Our target is a bacterial CooT family nickel-binding protein: MCQSTVYLRRDGREEELLRDAILVEPCEGGTRIQGLFEGPQVVPARIAVIDLLKHRVVLEPEPAR

Our starting antibody Fv has a heavy chain (HC) and a light chain (LC), each numbered sequentially: VH: QVQLVQSGAEVKKPGASVKVSCKGSGYNFTWDYIHWVRQAPGQRLEWIGEILVGFGKTKYNQKFKGRVTLTVDISASTAYMELSSLRSEDTAVYYCARDPFGYYAYFDIWGQGTLVTVSS VL: DVVMTQSPLSLPVTPGEPASISCRSSQSLLNSDGNNDLNWYLQKPGQSPQLLIYGASNRFSGVPDRFSGSGSGTDFTLKISRVEAEDVGVYYCMQHLQYPYTFGQGTKVEIK

Predicted structure:
């Protein structure tokens, strides 16, 4: 099982949200993410990048305009 | 309507700590950033730090690193700023401000401010 | 830290006349997406600050169109086409390109 780090990108910067994600899934209201032994959370953002070599997923909020 | 309501004014002695609360009203506090900004008498606004609600991720102005802690209680829709080792220079009005998810440091809603006075 | 410098620091105006406030940053505020990370706030007497302009030139919801922002990189301007009595207060520019976010000194606009 490959664990990935989920980041939130805004204003040209990335912030780590979840280090050991085992689930990243588009859903109503955004993207569902879940860490090992944790319940899922829905982040109001879409998947922008999936980098399998670096084990990273980047989420972006919808533009507020 | 939607507002941020802060705790009341505080008078502290040098060396003490203060914890200011910022309660969200009329909206769900789940995913915003809450920023803290202060204004000493006659001085410019000064950014203290931010916290991403829901994940508890923080960024601090290095000027305050080691003395400031930002926290949130999601079930109470309340953010907190704790500042320790107070000095007279920390006398200021402290504001919380909302930065809605998906915006760029908007600070679209501000609390009413909390005066913290540090005097010996 | 990015230093923000405003000019003038005091700006007495006659109602109905235009006003112009300058803000200069010590480095470019263009981010990697091509947007300027520069906001303008107004703090009316006895009140908390309120957002006027974001992204250098975009009016926040509910802000009258007599307010406009312009500029890019290091030089920014806030203009009020016709100052009204309710516009008095201290205007601040703020950069959010990099931490820590920093404000200008403020420009106090007052009626003559």
């Amino acid at each position: 099982m490959c664990q990935s780090t989920v980041y939130l990108r805004r204003d040209g910067r990335e912030e780590e949200l979840l280090r050991d994600a085992i689930l990243v899934e588009p859903c109503e209201g955004g993207t569902r993410i879940q860490g090992l032994f944790e319940g899922p959370q829905v982040v109001p953002a879409r998947i922008a990048v999936i980098d399998l070599l670096k084990h990273r997923v980047v989420l972006e909020p919808e533009p507020a305009r | 309507q939607v507002q941020l309501v802060q705790s009341g004014a505080e008078v502290k002695k040098p060396g003490a700590s203060v914890k200011v609360s910022c309660k969200g009203s009329g909206y769900n506090f789940t995913w915003d950033y809450i920023h803290w900004v202060r204004q000493a008498p006659g001085q410019r606004l000064e950014w203290i730090g931010e916290i991403l609600v829901g994940f508890g991720k923080t960024k601090y102005n290095q000027k305050f690193k080691g003395r400031v802690t930002l926290t949130v209680d999601i079930s109470a829709s309340t953010a907190y700023m704790e500042l320790s080792s107070l000095r007279s220079e920390d006398t200021a009005v402290y504001y919380c401000a909302r930065d809605p998810f998906g915006y760029y440091a908007y600070f679209d809603i501000w609390g009413q401010g909390t005066l913290v006075t540090v005097s010996s | 830290d990015v230093v923000m410098t405003q000019s003038p620091l005091s700006l007495p105006v006659t109602p109905g006349e235009p006003a112009s406030i300058s803000c200069r940053s010590s480095q470019s505020l263009l981010n990697s997406d091509g947007n300027n990370d520069l906001n303008w706030y107004l703090q009316k007497p006895g009140q908390s600050p309120q957002l006027l302009i974001y992204g250098a030139s975009n009016r926040f919801s509910g802000v009258p169109d007599r307010f406009s922002g312009s500029g890019s990189g290091t030089d920014f301007t806030l203009k009020i086409s016709r100052v009204e009595a309710e516009d008095v207060g201290v205007y601040y520019c703020m950069q959010h390109l990099q931490y820590p976010y920093t404000f200008g000194q403020g420009t106090k606009v007052e009626i003559k």

Every structure and outcome here is a computed view of the interface, and none is a laboratory measurement.

## Candidate 1

Here we examine HC W31V, Y33Q and E50Q. Predicted binding is diminished, so the starting design remains our baseline. In it, HC W31 lies against target V42, V43 and P44, while HC Y33 hydrogen-bonds to target R10 and HC E50 forms a salt bridge with that arginine. The candidate cannot be placed reliably. Shrinking the aromatics and removing the charge may all contribute.

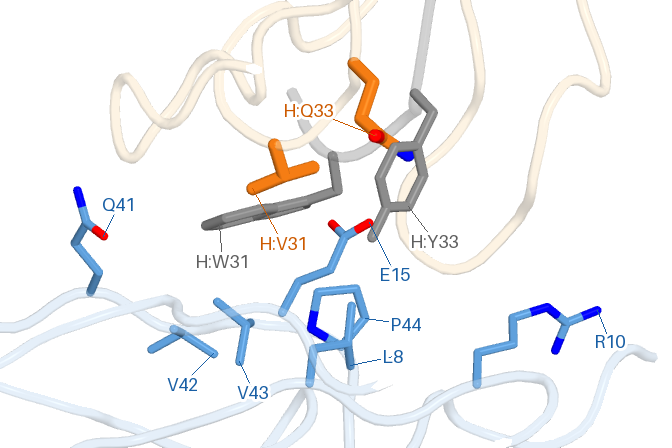
HC W31V and Y33Q near target R10, V43 and P44, with old side chains gray, new ones orange and target residues blue. Dashes in these pictures mark polar contacts in a single prediction; some don't hold up in repeat predictions, and the text doesn't count them.

## Candidate 2

Next come HC F55M, HC D99I and LC S32T. Predicted outcome: essentially unchanged affinity. HC F55 touches target L17, I33, Q41 and V43, whereas methionine keeps only L17. HC I99 gives up a salt bridge to target R10, and LC T32 makes no lasting contact. New hydrogen bonds to target E15 and the E16 backbone may compensate. We keep the baseline.

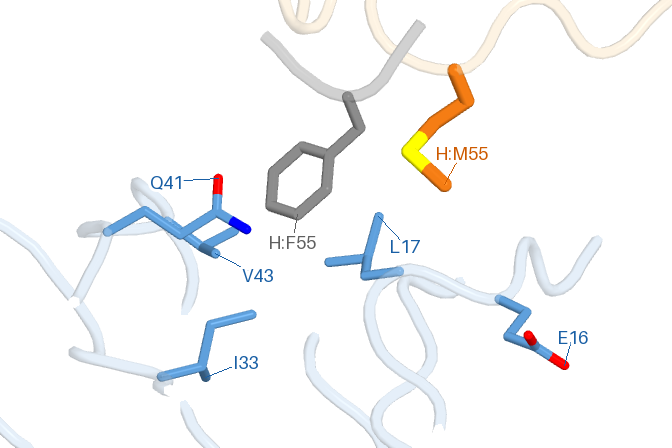
HC F55M beside target L17, I33, Q41 and V43.

## Candidate 3

With HC Y33E and Y103I, the modelled association deteriorates sharply, and both are dropped. The tyrosines rest against target R10 and A64, respectively. You might expect glutamate to suit that arginine, but no dependable complex emerges. Perhaps charge cannot replace the ring's packing, although either swap could be responsible.

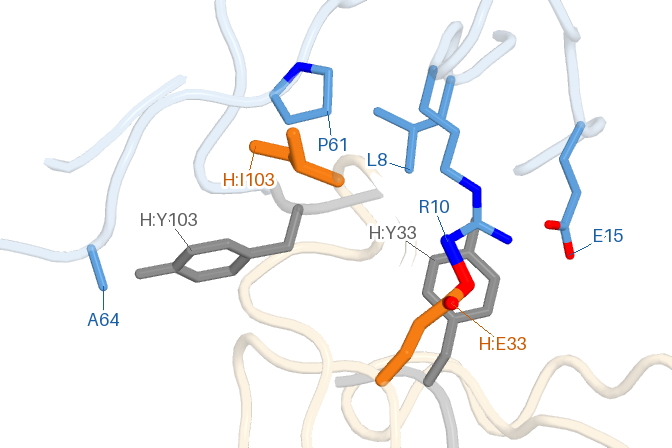
HC Y33E and Y103I with target R10 and A64.

## Candidate 4

If we introduce HC F101I, A105D and Y106V, binding is predicted to stay about the same. HC I101 keeps target L8 and P44 but loses V43 and P61. HC D105 gains salt bridges to target R10 and R13, yet sits near the similarly charged D11. HC 106 has no stable contact either way. Gains and losses plausibly cancel, and the baseline stands.

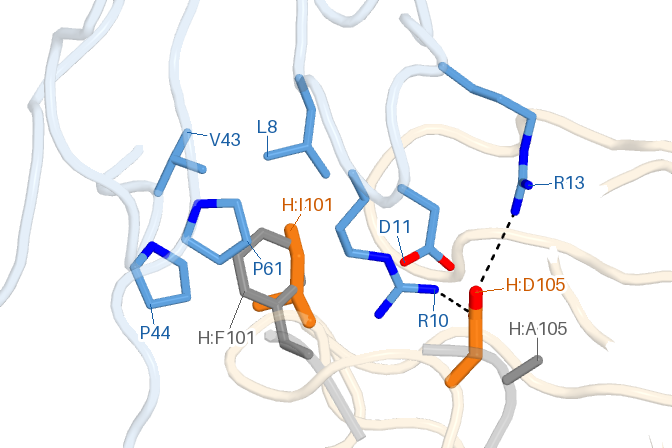
HC F101I and A105D among target L8, R10, D11, R13 and P44.

## Candidate 5

HC D99Y, LC D37N and LC L97M seem to leave predicted affinity intact. HC Y99 trades the salt bridge with target R10 for packing, and hydrogen-bonds to target D11. LC N37 replaces a likely repulsion from D11 with a hydrogen bond to its backbone. However, LC M97 loses a backbone hydrogen bond to target R13, perhaps offsetting that relief. Nothing is carried forward.

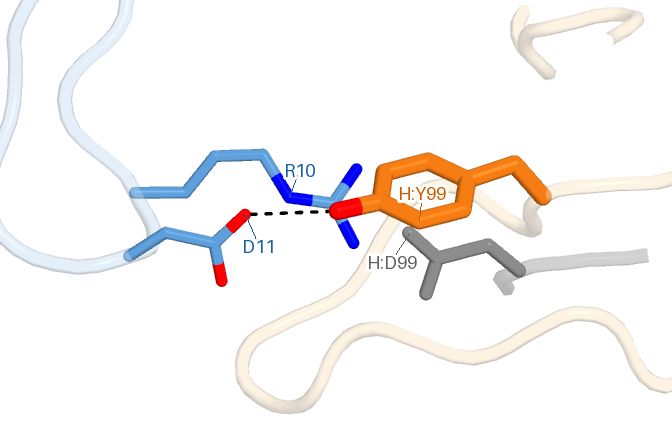
HC D99Y beside target R10 and D11.

## Candidate 6

After LC H96L, computed binding is better than the baseline's. Leucine gives up a hydrogen bond to target D11 while keeping the backbone bond to target R13. Meanwhile, the backbones of HC P100, G102 and Y104 gain hydrogen bonds to target R10. The benefit may therefore be indirect, with their loop, CDR-H3, settling around the arginine. This becomes our baseline.

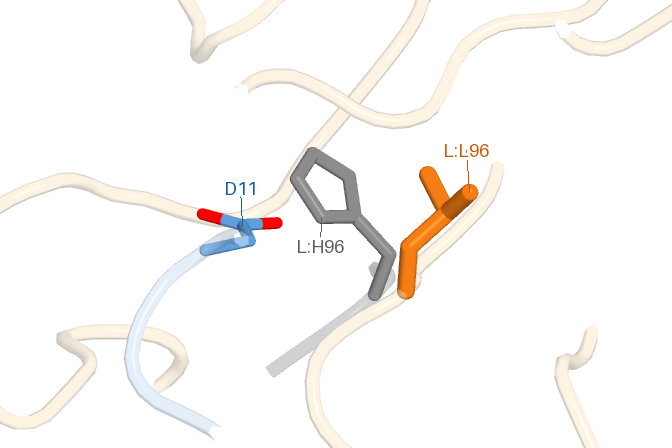
LC H96L beside target D11.

## Candidate 7

Here we examine HC A105G alone. Predicted binding is greatly diminished, so alanine stays. It only grazes target R10 and D11, and the glycine version has no trustworthy placement, so contacts do not explain the loss. Glycine's flexibility may unsettle CDR-H3.

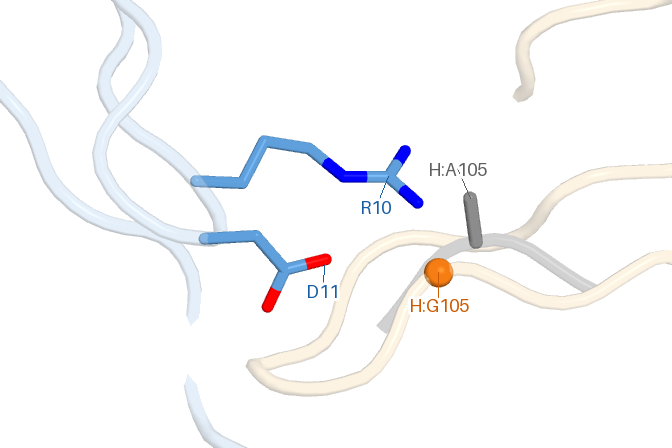
HC A105G near target R10 and D11.

## Candidate 8

Now consider HC F101L, HC Y106I and LC D37Y. Predicted outcome: loss of affinity. HC L101 no longer reaches target V43, and HC 106 remains peripheral. LC Y37 leans on target D11, but LC N31 loses its hydrogen bond there, and LC D33 loses its salt bridge to target R9. The bulky tyrosine may disturb these polar neighbours. We leave all three behind.

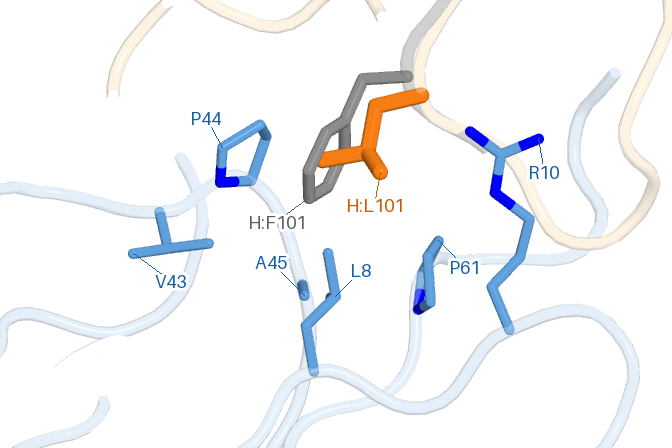
HC F101L among target L8, V43, P44 and P61.

## Candidate 9

With HC F101I, G102E and A105G, the modelled association seems to deteriorate. HC I101 loses target V43 and P61, and HC G105 only brushes target R10. The backbones at HC 102 and 104 stop hydrogen-bonding to that arginine, suggesting a looser loop. Why the drop is smaller than with HC A105G alone is unclear. The baseline stays.

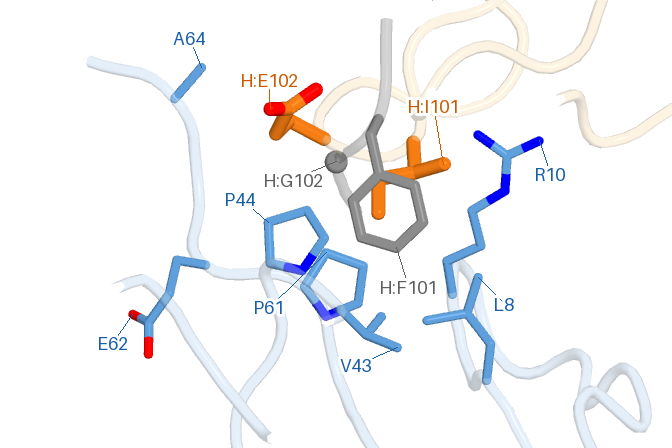
HC F101I and G102E with target L8, R10, P44 and E62.

## Candidate 10

If we introduce HC G102N and A105R, binding is expected to improve. HC N102 keeps its backbone bond to target R10 and adds packing against A64. HC R105 hydrogen-bonds to the target backbone at R10 and D11, and lies along R10 and R13. That reach apparently outweighs having positive charges close together. We cannot separate the swaps' contributions, and both join the baseline.

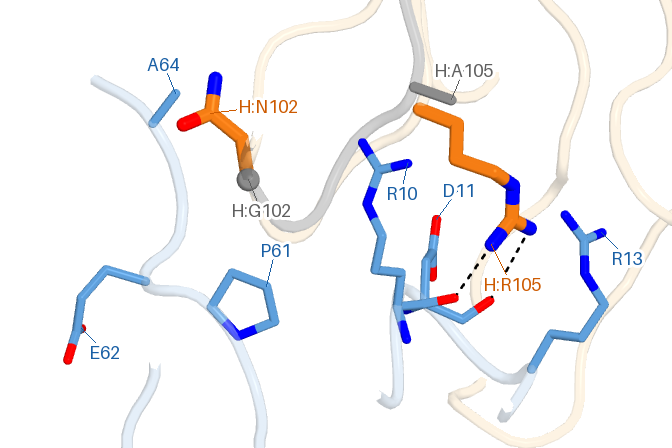
HC G102N and A105R with target R10, D11, R13 and A64.

## Candidate 11

HC F101I and the reversal LC L96H seem to leave computed affinity about where it is. Isoleucine loses target V43, while histidine recovers its hydrogen bond to target D11. HC R105 gains a salt bridge to D11 but releases the target R10 backbone. Leucine's earlier advantage may thus depend on its surroundings. We adopt neither swap.

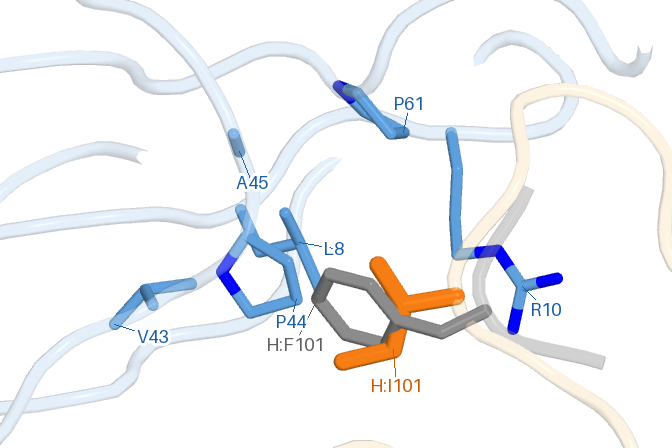
HC F101I among target L8, V43, P44 and P61.

## Candidate 12

After HC N102G, HC Y104A and LC S32Y, predicted binding is worse than the baseline's. Both HC positions keep their backbone bonds to target R10, but lose their packing on target A64 and D11, respectively. LC Y32 lacks serine's hydrogen bond to the target G12 backbone. These side chains probably add support beyond the grip on R10, and we retain the baseline.

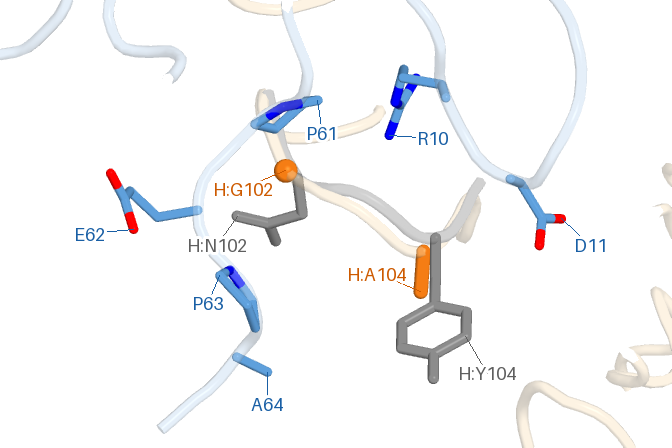
HC N102G and Y104A near target R10, D11 and A64.

## Candidate 13

Here we examine HC W31L, HC Y33W and LC F60Q. Predicted binding is enhanced, and all three enter the baseline. HC L31 still covers target V43 and P44. HC W33 keeps target R10 and also reaches L8, while HC K57 gains a salt bridge to target E16. LC 60 has no persistent contact before or after. The broader ring at HC 33 is a plausible contributor, though it is not tested alone.

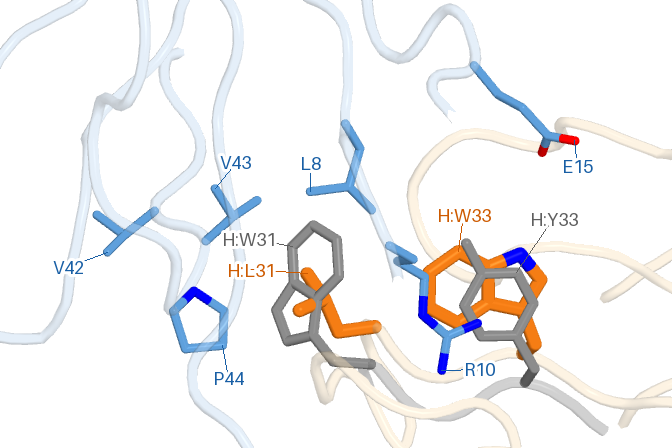
HC W31L and Y33W with target L8, R10, V43 and P44.

## Candidate 14

We turn to LC D33G and Y101A. Predicted outcome: a large loss of affinity. LC G33 gives up a salt bridge to target R9 and a hydrogen bond to the G12 backbone. LC A101 loses both hydrogen bonding and packing with target R13. Together they seem to strip away much of the LC's hold on this target loop, so we discard them.

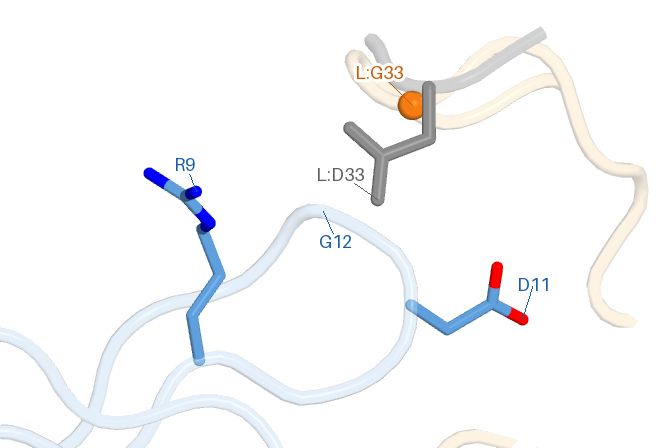
LC D33G beside target R9, D11 and G12.

## Candidate 15

With HC W33L, HC D99K and LC Y101F, the modelled association deteriorates severely. No reliable arrangement emerges, so we reason from the baseline, which we keep. Leucine removes the ring covering target L8 and R10. Lysine puts a positive charge where aspartate pairs with R10, and phenylalanine lacks the hydroxyl for bonding to target R13. Any of these could matter.

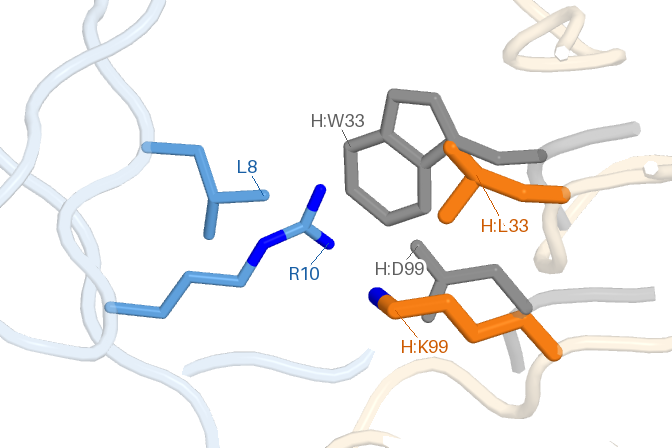
HC W33L and D99K near target L8 and R10.

## What the predictions favor

Our best design is candidate 13, predicted to bind far better than the start. It carries HC W31L, Y33W, G102N and A105R, plus LC F60Q and H96L.

Here is its sequence: VH: QVQLVQSGAEVKKPGASVKVSCKGSGYNFTLDWIHWVRQAPGQRLEWIGEILVGFGKTKYNQKFKGRVTLTVDISASTAYMELSSLRSEDTAVYYCARDPFNYYRYFDIWGQGTLVTVSS VL: DVVMTQSPLSLPVTPGEPASISCRSSQSLLNSDGNNDLNWYLQKPGQSPQLLIYGASNRQSGVPDRFSGSGSGTDFTLKISRVEAEDVGVYYCMQLLQYPYTFGQGTKVEIK

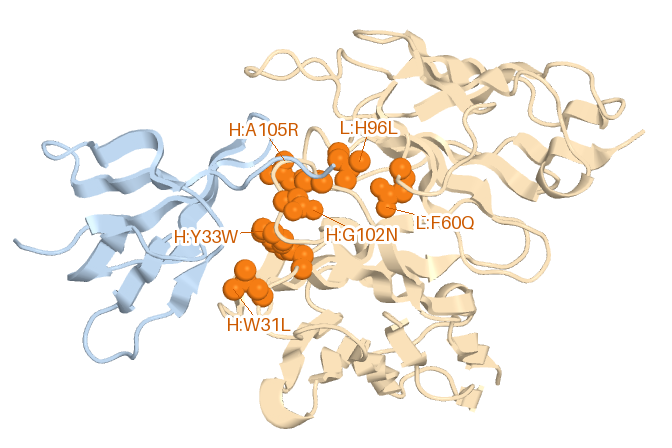
The whole final complex, with the target pale blue, the binder pale orange and side chains that differ from the start as orange spheres.

So what does this target want? The predictions favor a binder that surrounds its R9 to R13 stretch. Target R10 takes backbone hydrogen bonds from CDR-H3, an aromatic ring at HC 33 and aspartate at HC 99, although uncharged replacements for that aspartate are tolerated in combination. Asparagine at HC 102 with arginine at HC 105 extends the hold, and leucine at LC 96 appears to support it. Aspartate at LC 33 suits target R9, and tyrosine at LC 101 suits target R13.

Alongside, the predictions favor hydrophobic side chains at HC 31, 55 and 101, covering target L8, L17, V43 and P44. Leucine suffices at HC 31, while phenylalanine makes the broadest contact among those tried at the other two.

The clearest thing to avoid is glycine at HC 105. Grouped swaps also argue against losing the ring at HC 33, placing lysine at HC 99, or trimming away the LC side chains that hold target R9 and R13.